Student: What is the target, and where does the binder sit?

Tutor: It is an ester cyclase from Methanolacinia, possibly one domain of it. A nanobody covers a largely hydrophobic patch of helices and loops. All structures and binding outcomes here are computed predictions, not measurements.

Student: I'll number each chain sequentially, without an antibody scheme.

Target: MSDADANREKIKILFERVLNGGNDDYLDELIAADYIEHNPVPGQEPGAEGVKIKLKDLRAAFPDIRFFPAETVAEGDLVAVRYHWEATHNGPFMGLAPTGKKVSVNGMDFYRFKNGKLAEHWDCADMLGLMVQLKVFRV

Starting nanobody: EVQLVESGGGLVQAGESLRLSCAASGSITGFMMMGWYRQPPGKQREGVAAIFNGGTTIYAESVKGRFAISKANAKNTVYLQMNSLRPEDTAVYYCKVFGWIDGYWGQGTQVTVSS

Predicted structure:
Amino acid sequence: MSDADANREKIKILFERVLNGGNDDYLDELIAADYIEHNPVPGQEPGAEGVKIKLKDLRAAFPDIRFFPAETVAEGDLVAVRYHWEATHNGPFMGLAPTGKKVSVNGMDFYRFKNGKLAEHWDCADMLGLMVQLKVFRV
Amino acid sequence: EVQLVESGGGLVQAGESLRLSCAASGSITGFMMMGWYRQPPGKQREGVAAIFNGGTTIYAESVKGRFAISKANAKNTVYLQMNSLRPEDTAVYYCKVFGWIDGYWGQGTQVTVSS
């Protein structure tokens, strides 16, 4: 198994066990000590702890959230994933009270590995599309 | 946490311009989005304009082409340039910032446009 193939498999497990499965302790095994989040949410703490808090907050806002990876490309030390997630807005999110609206959000993430660990991450989710679905301009 | 103070409101004639400012007590670079809302007399508060951290802007159809939202990260300030004002633009204007979970409103500034 190439390093790229092993890295791809680790990202598949991330989606299955952590994002969809809620087993966030796996992040302690996956994430490098010097991990860099390039697209942190406001106030995100460094490392695996910051990722865990981000996910707990997301699940509190969207308790039925489900991630659907579509394409995964791995080459060298990089893995790229095109995905979407679906959920119902049933908790606090971006200062909005629960709206009850169902949402579908597209995203594309890059993951860089170093010595078999996730060292860097870039997150690009369609936040504009989400805001439109939540009707941010309707008060 | 973060406090927002709007300024620049006032009484103007139709066709004139105003520039609203929203000064934040802390850094605005960590928010997902910043925006302006307004509440016309006797009506519900409505969205006017928003700017994402990356610079993408969105506008309500009623103000598109007349209003421009911008921000100055170094000054922790969000602006709304309002041109070609109409009596229908009369409202209390509110600044809002959107964090991951939380959001913060300003206290509002009155804009009155006389015919």

What does the first round, M32W/I58K/W100M, do?

Tutor: It is predicted to be very damaging, leaving no reliable pose. Originally, binder M32 touches target P42, M94 and M127, binder I58 meets target L128 and F137, and binder W100 nestles among target V41, K54, D57, L58 and F93. Added bulk, added charge or the lost ring could each be responsible.

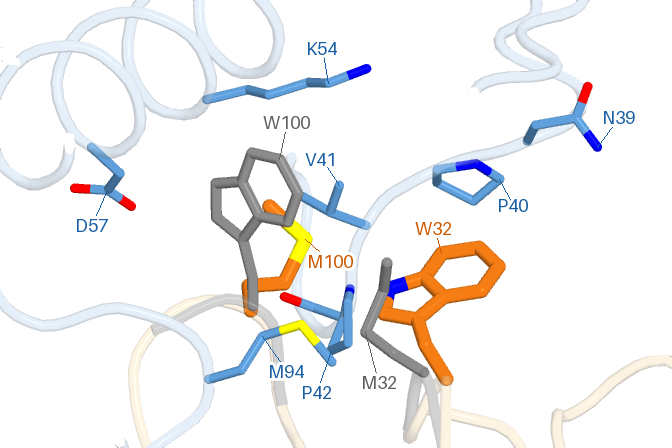
W100M/M32W overlaid on the earlier pose near target V41, P42, K54 and M94, with old side chains gray, new ones orange and target residues blue. Dashes in these pictures mark polar contacts in a single prediction; only those that persist from model to model count as bonds in the text.

Student: And F31W/A50V/D102P?

Tutor: The modelled interface deteriorates severely, with no dependable placement. Binder A50 lies against target F137, where valine might crowd, and proline might distort CDR3, but neither is tested alone.

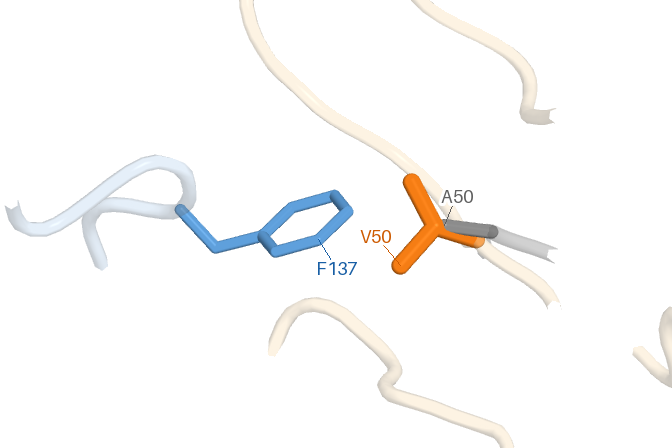
A50V beside target F137.

Student: What about F31L/I58V/D102E?

Tutor: It is predicted to bind more weakly, so the start remains the running best. Binder positions 31 and 102 still only graze the target. The shorter V58 keeps target F137 but loses L128, suggesting that reach matters.

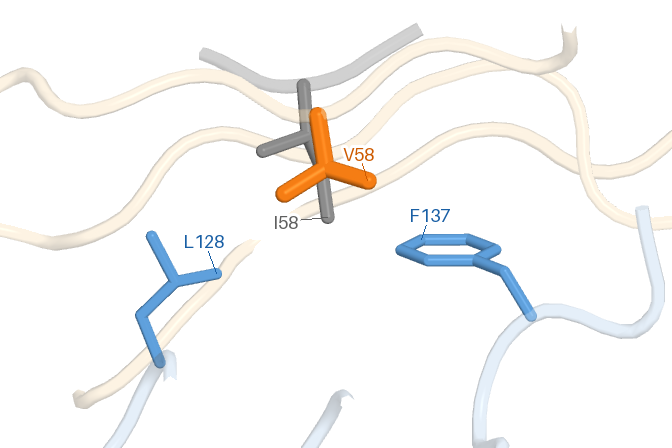
I58V with target L128 and F137.

Student: How does M33A/I101V fare?

Tutor: It is predicted to be advantageous and becomes the running best. Binder A33 gives up target M131, while binder V101 loses target P92 but keeps D57 and the backbone hydrogen bonds to M94 and G95. Binder Y37 lets go, but binder E61 and K96 gain bonds to target R138 and G95, respectively, so the smaller side chains may let the nanobody resettle.

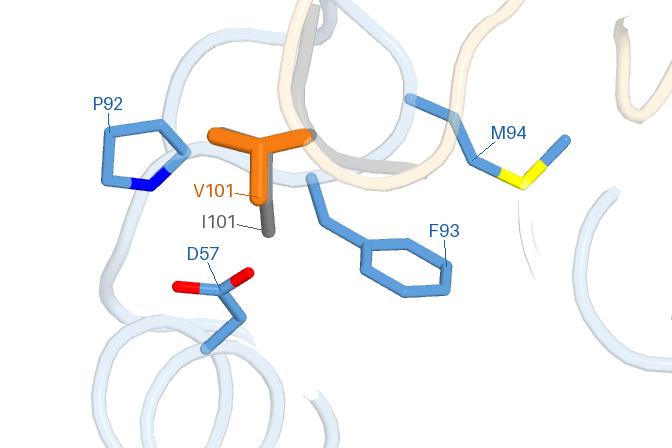
I101V near target D57, P92 and M94.

Student: What follows from A50L/F98I/D102Y?

Tutor: It is predicted to be neutral and is not kept. Binder L50 still meets target F137, binder I98 keeps target M94 but loses M131, and binder Y102 drops a backbone bond to target G95. Renewed contacts from binder Y37 may compensate.

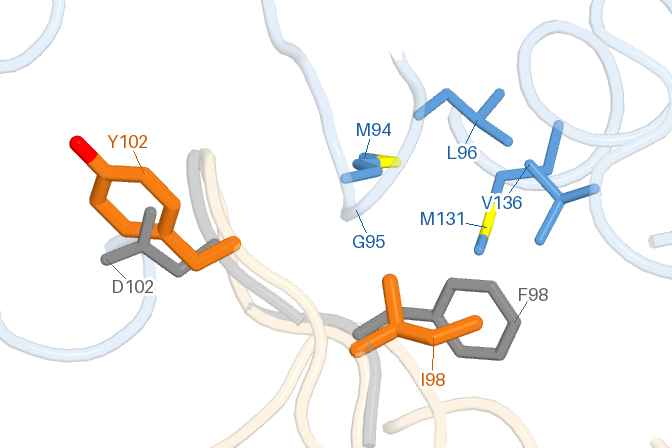
F98I/D102Y near target M94, G95 and M131.

Student: And T29F/I58Y/F98Y?

Tutor: This is predicted to be strongly deleterious. Binder F29 loses threonine's hydrogen bond to the target G43 backbone, and binder Y58 loses target V139. Although binder Y98 adds target V136, the bonds from binder E61 and K96 disappear, perhaps outweighing that packing.

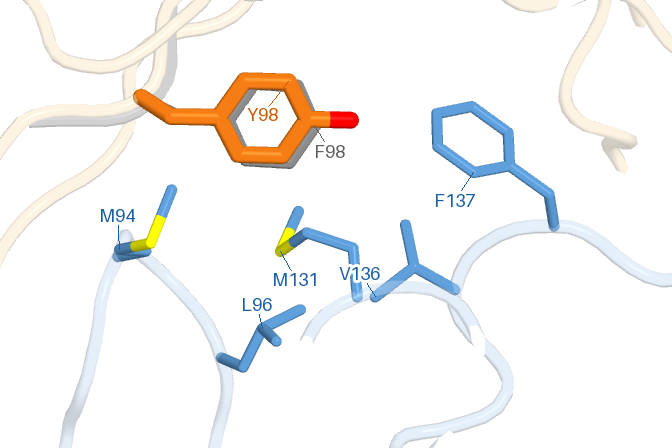
F98Y among target M94, M131 and V136.

Student: What happens with M32I/T56L/W100M?

Tutor: It is predicted to bind far more weakly, and no convincing pose emerges. Binder T56 had rested on target L128, and binder M32 on target P42, M94 and M127. Both rounds containing W100M lose the pose, hinting that flexible methionine cannot replace the broad ring, though both also alter M32.

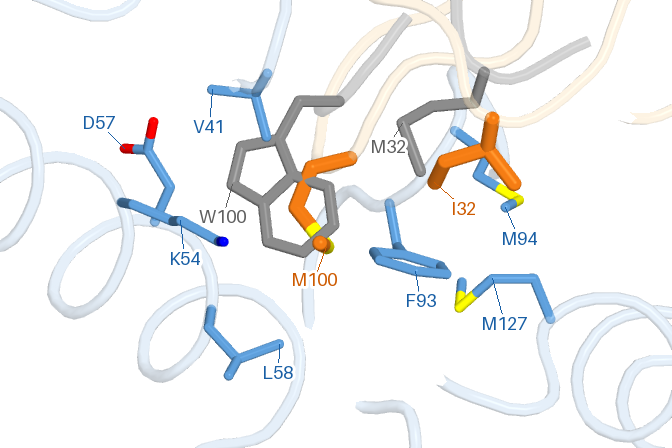
W100M/M32I near target V41, K54, F93 and M127.

Student: How about T29L/D102Q/G103I?

Tutor: The modelled interface deteriorates. Binder I103 now presses against target M94 and G95, but binder L29 and Q102 lose the hydrogen bonds to target G43 and G95. Leucine has no hydroxyl, which plausibly explains the first loss.

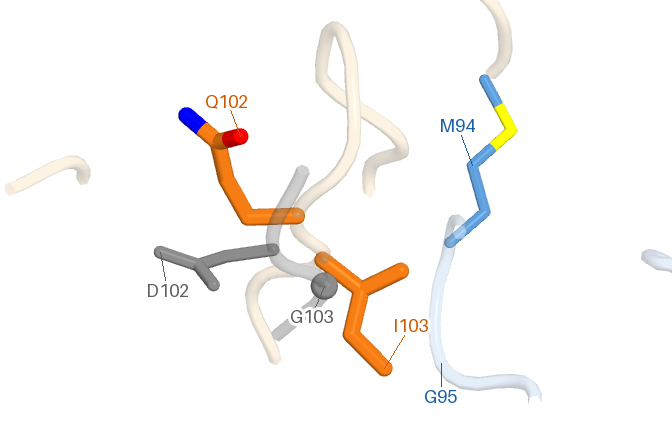
G103I/D102Q beside target M94 and G95.

Student: And W100Y/D102M?

Tutor: The pair is predicted to be highly damaging. Binder Y100 retains target V41, K54 and L58 and adds M127, but loses D57, F93 and the backbone bond to M94. Binder M102 loses the bond to target G95. A smaller ring may seat CDR3 poorly against that loop.

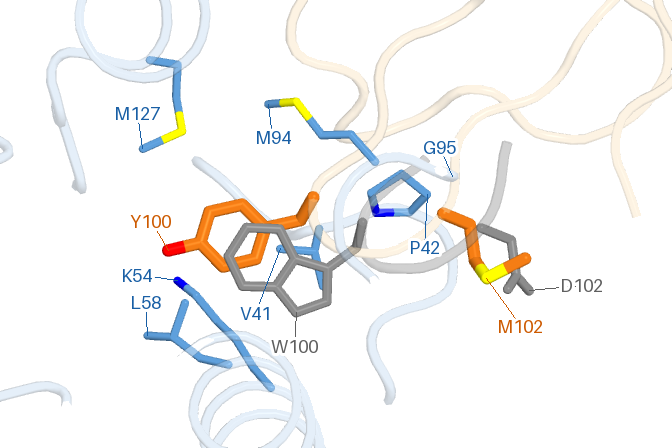
W100Y/D102M near target V41, K54, M94 and G95.

Student: What does F31Y/T56S/G99L give?

Tutor: It is predicted to bind more tightly, and all three mutations carry forward. Binder L99 rests on target P42, which glycine only brushed, and binder M32 gains target V41. Binder Y31 stays peripheral and S56 eases off target L128. Covering the nonpolar proline ring is a plausible benefit, though G99L is not isolated.

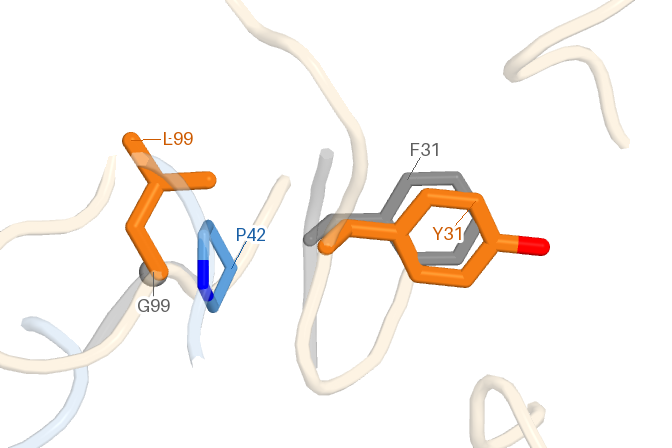
G99L/F31Y beside target P42.

Student: And F52Y/W100H/D102L?

Tutor: The modelled interface deteriorates sharply, and the pose shifts. Binder H100 keeps only target V41, which binder L102 also meets. Binder Y52 hydrogen-bonds to target D126 but leaves M127 and M131. More polar rings may suit these greasy surfaces poorly.

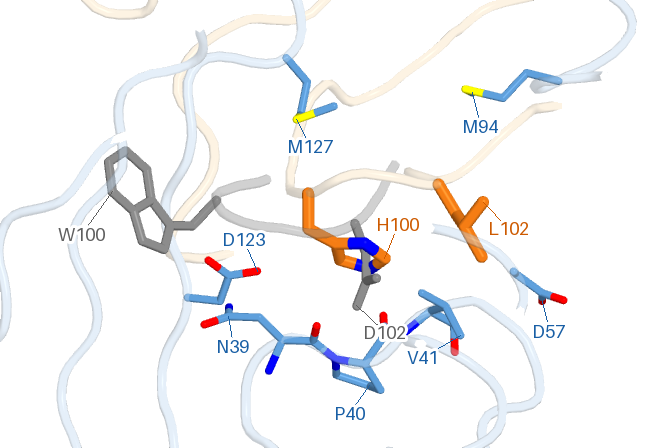
W100H/D102L near target V41, D57 and M94, with the old binder overlaid on the new pose.

Student: What about T29S/S56T/V101L?

Tutor: It is predicted to bind much more weakly. Yet binder S29 still bonds to target G43, binder T56 skims target L128, and binder L101 keeps valine's partners. Binder M32 loses target V41, but the contacts do not explain so large a drop.

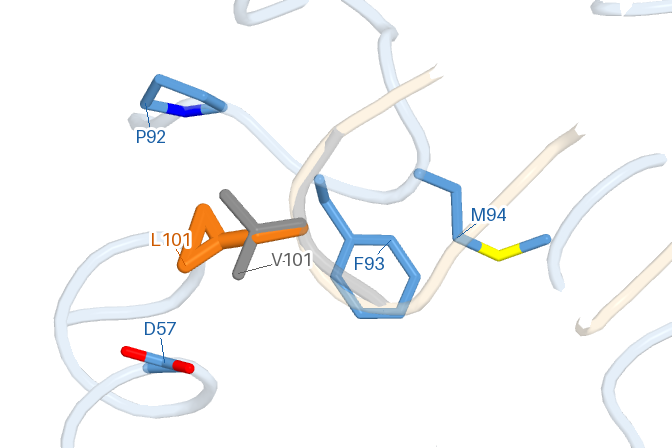
V101L near target D57, P92 and M94.

Student: How does Y31K/F98W/V101H do?

Tutor: It is predicted to be severely deleterious, with no trustworthy pose. Binder F98 had lain against target M94 and M131, and binder V101 against target D57. Larger rings might crowd these spots, although the new lysine could also contribute.

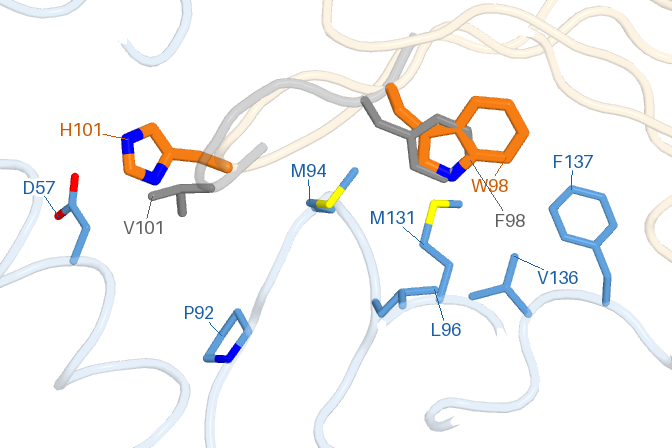
V101H/F98W near target D57, M94 and M131.

Student: And F52Y/S56G/G103D?

Tutor: This is predicted to be very damaging, and the nanobody finds no clear position. Binder F52 had covered target M127, L128 and M131, where a hydroxyl may be costly to bury. Both rounds with F52Y fare badly, but always alongside other mutations.

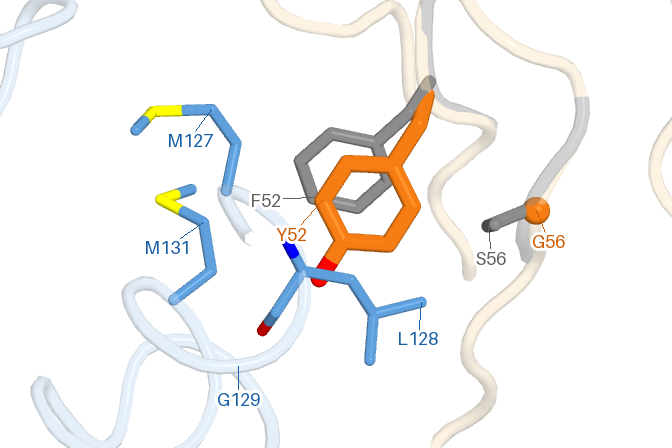
F52Y/S56G overlaid on the earlier pose near target M127, L128 and M131.

Student: What comes of T29N/I58F/D102T?

Tutor: Weaker binding is predicted. Binder N29 bonds to target G43 through its backbone, binder F58 trades target V139 for L128, and binder T102 gains a backbone bond to target G95. These contacts offer no clear reason for the decline.

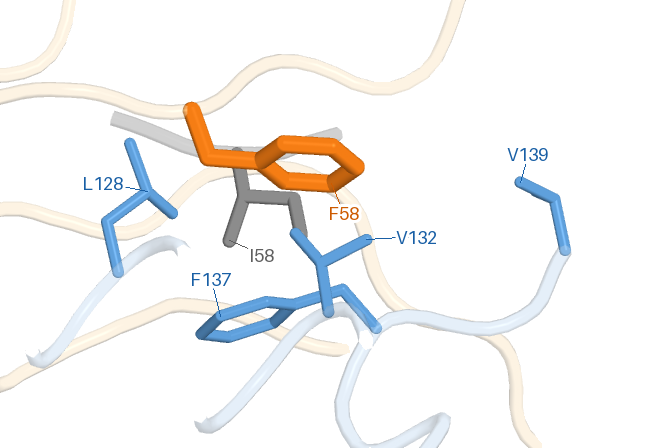
I58F among target L128, F137 and V139.

Student: And F52I/S56P/V101L?

Tutor: It is predicted to be deleterious. Binder I52 and L101 keep their predecessors' partners, and binder P56 meets target L128. Binder W100 switches a hydrogen bond from the target K54 backbone to D57. The cause is unclear, though both rounds containing V101L lose ground.

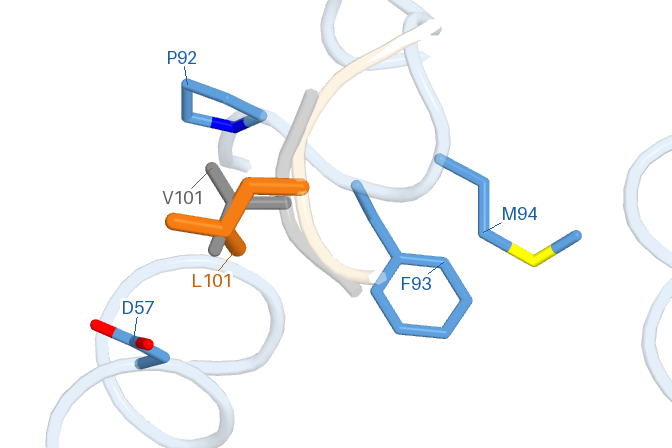
V101L beside target D57, F93 and M94.

Student: What does I28V/A33M/I58L do?

Tutor: The modelled interface improves, making this the running best. Binder V28 makes no lasting contact, while the restored M33 regains target M131. Binder L58 keeps target F137 and exchanges V139 for L128 and V132, and binder Y37 and G47 gain bonds to the backbone of target V136 and F137. Leucine's different branching may fit this helix better, but the credit belongs to the set.

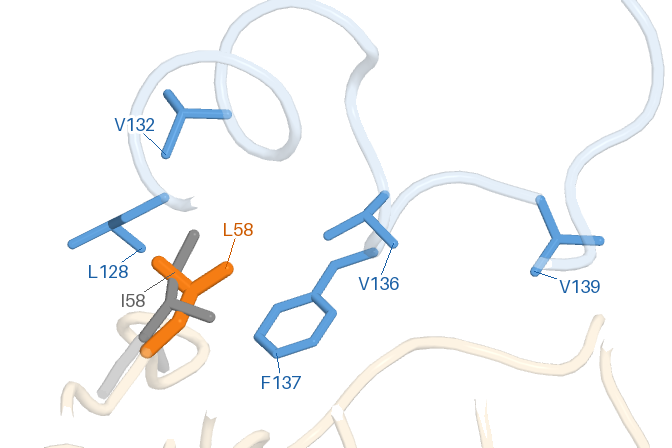
I58L among target L128, V132 and F137.

Student: Which design is best overall?

Tutor: That one, which is predicted to bind far more tightly than the start, with a confidently modelled interface. It carries I28V/F31Y/T56S/I58L/G99L/I101V.

Final nanobody: EVQLVESGGGLVQAGESLRLSCAASGSVTGYMMMGWYRQPPGKQREGVAAIFNGGSTLYAESVKGRFAISKANAKNTVYLQMNSLRPEDTAVYYCKVFLWVDGYWGQGTQVTVSS

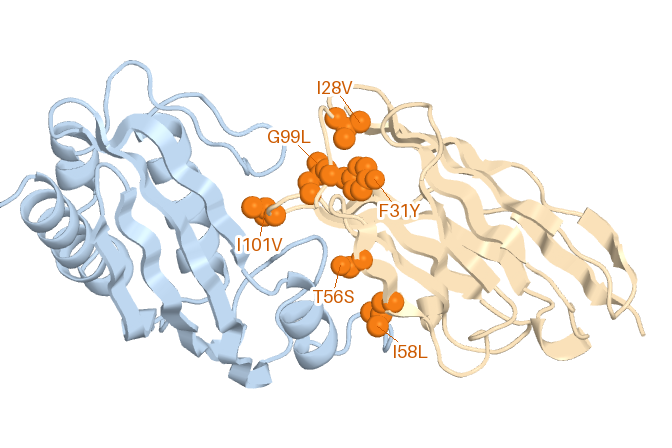
The final complex, with the target pale blue, the binder pale orange and side chains differing from the start as orange spheres.

Student: So what does this target want from a binder?

Tutor: The predictions favor fitted hydrophobic packing edged by hydrogen bonds to the target's backbone. In CDR3, that means tryptophan at 100 among target V41, K54, L58 and F93, a compact valine at 101 pairing its backbone with target M94 and G95, and leucine at 99 over target P42.

They also favor nonpolar binder M32, M33, F52 and F98 against the target's methionines, binder L58 against target L128, V132 and F137, and hydrogen bonds from binder T29, Y37 and K96.

Designs fare worse in the predictions when they replace binder W100, enlarge V101, put tyrosine at 52 or make position 29 hydrophobic. Because every mutation comes in a group, these preferences remain inferences.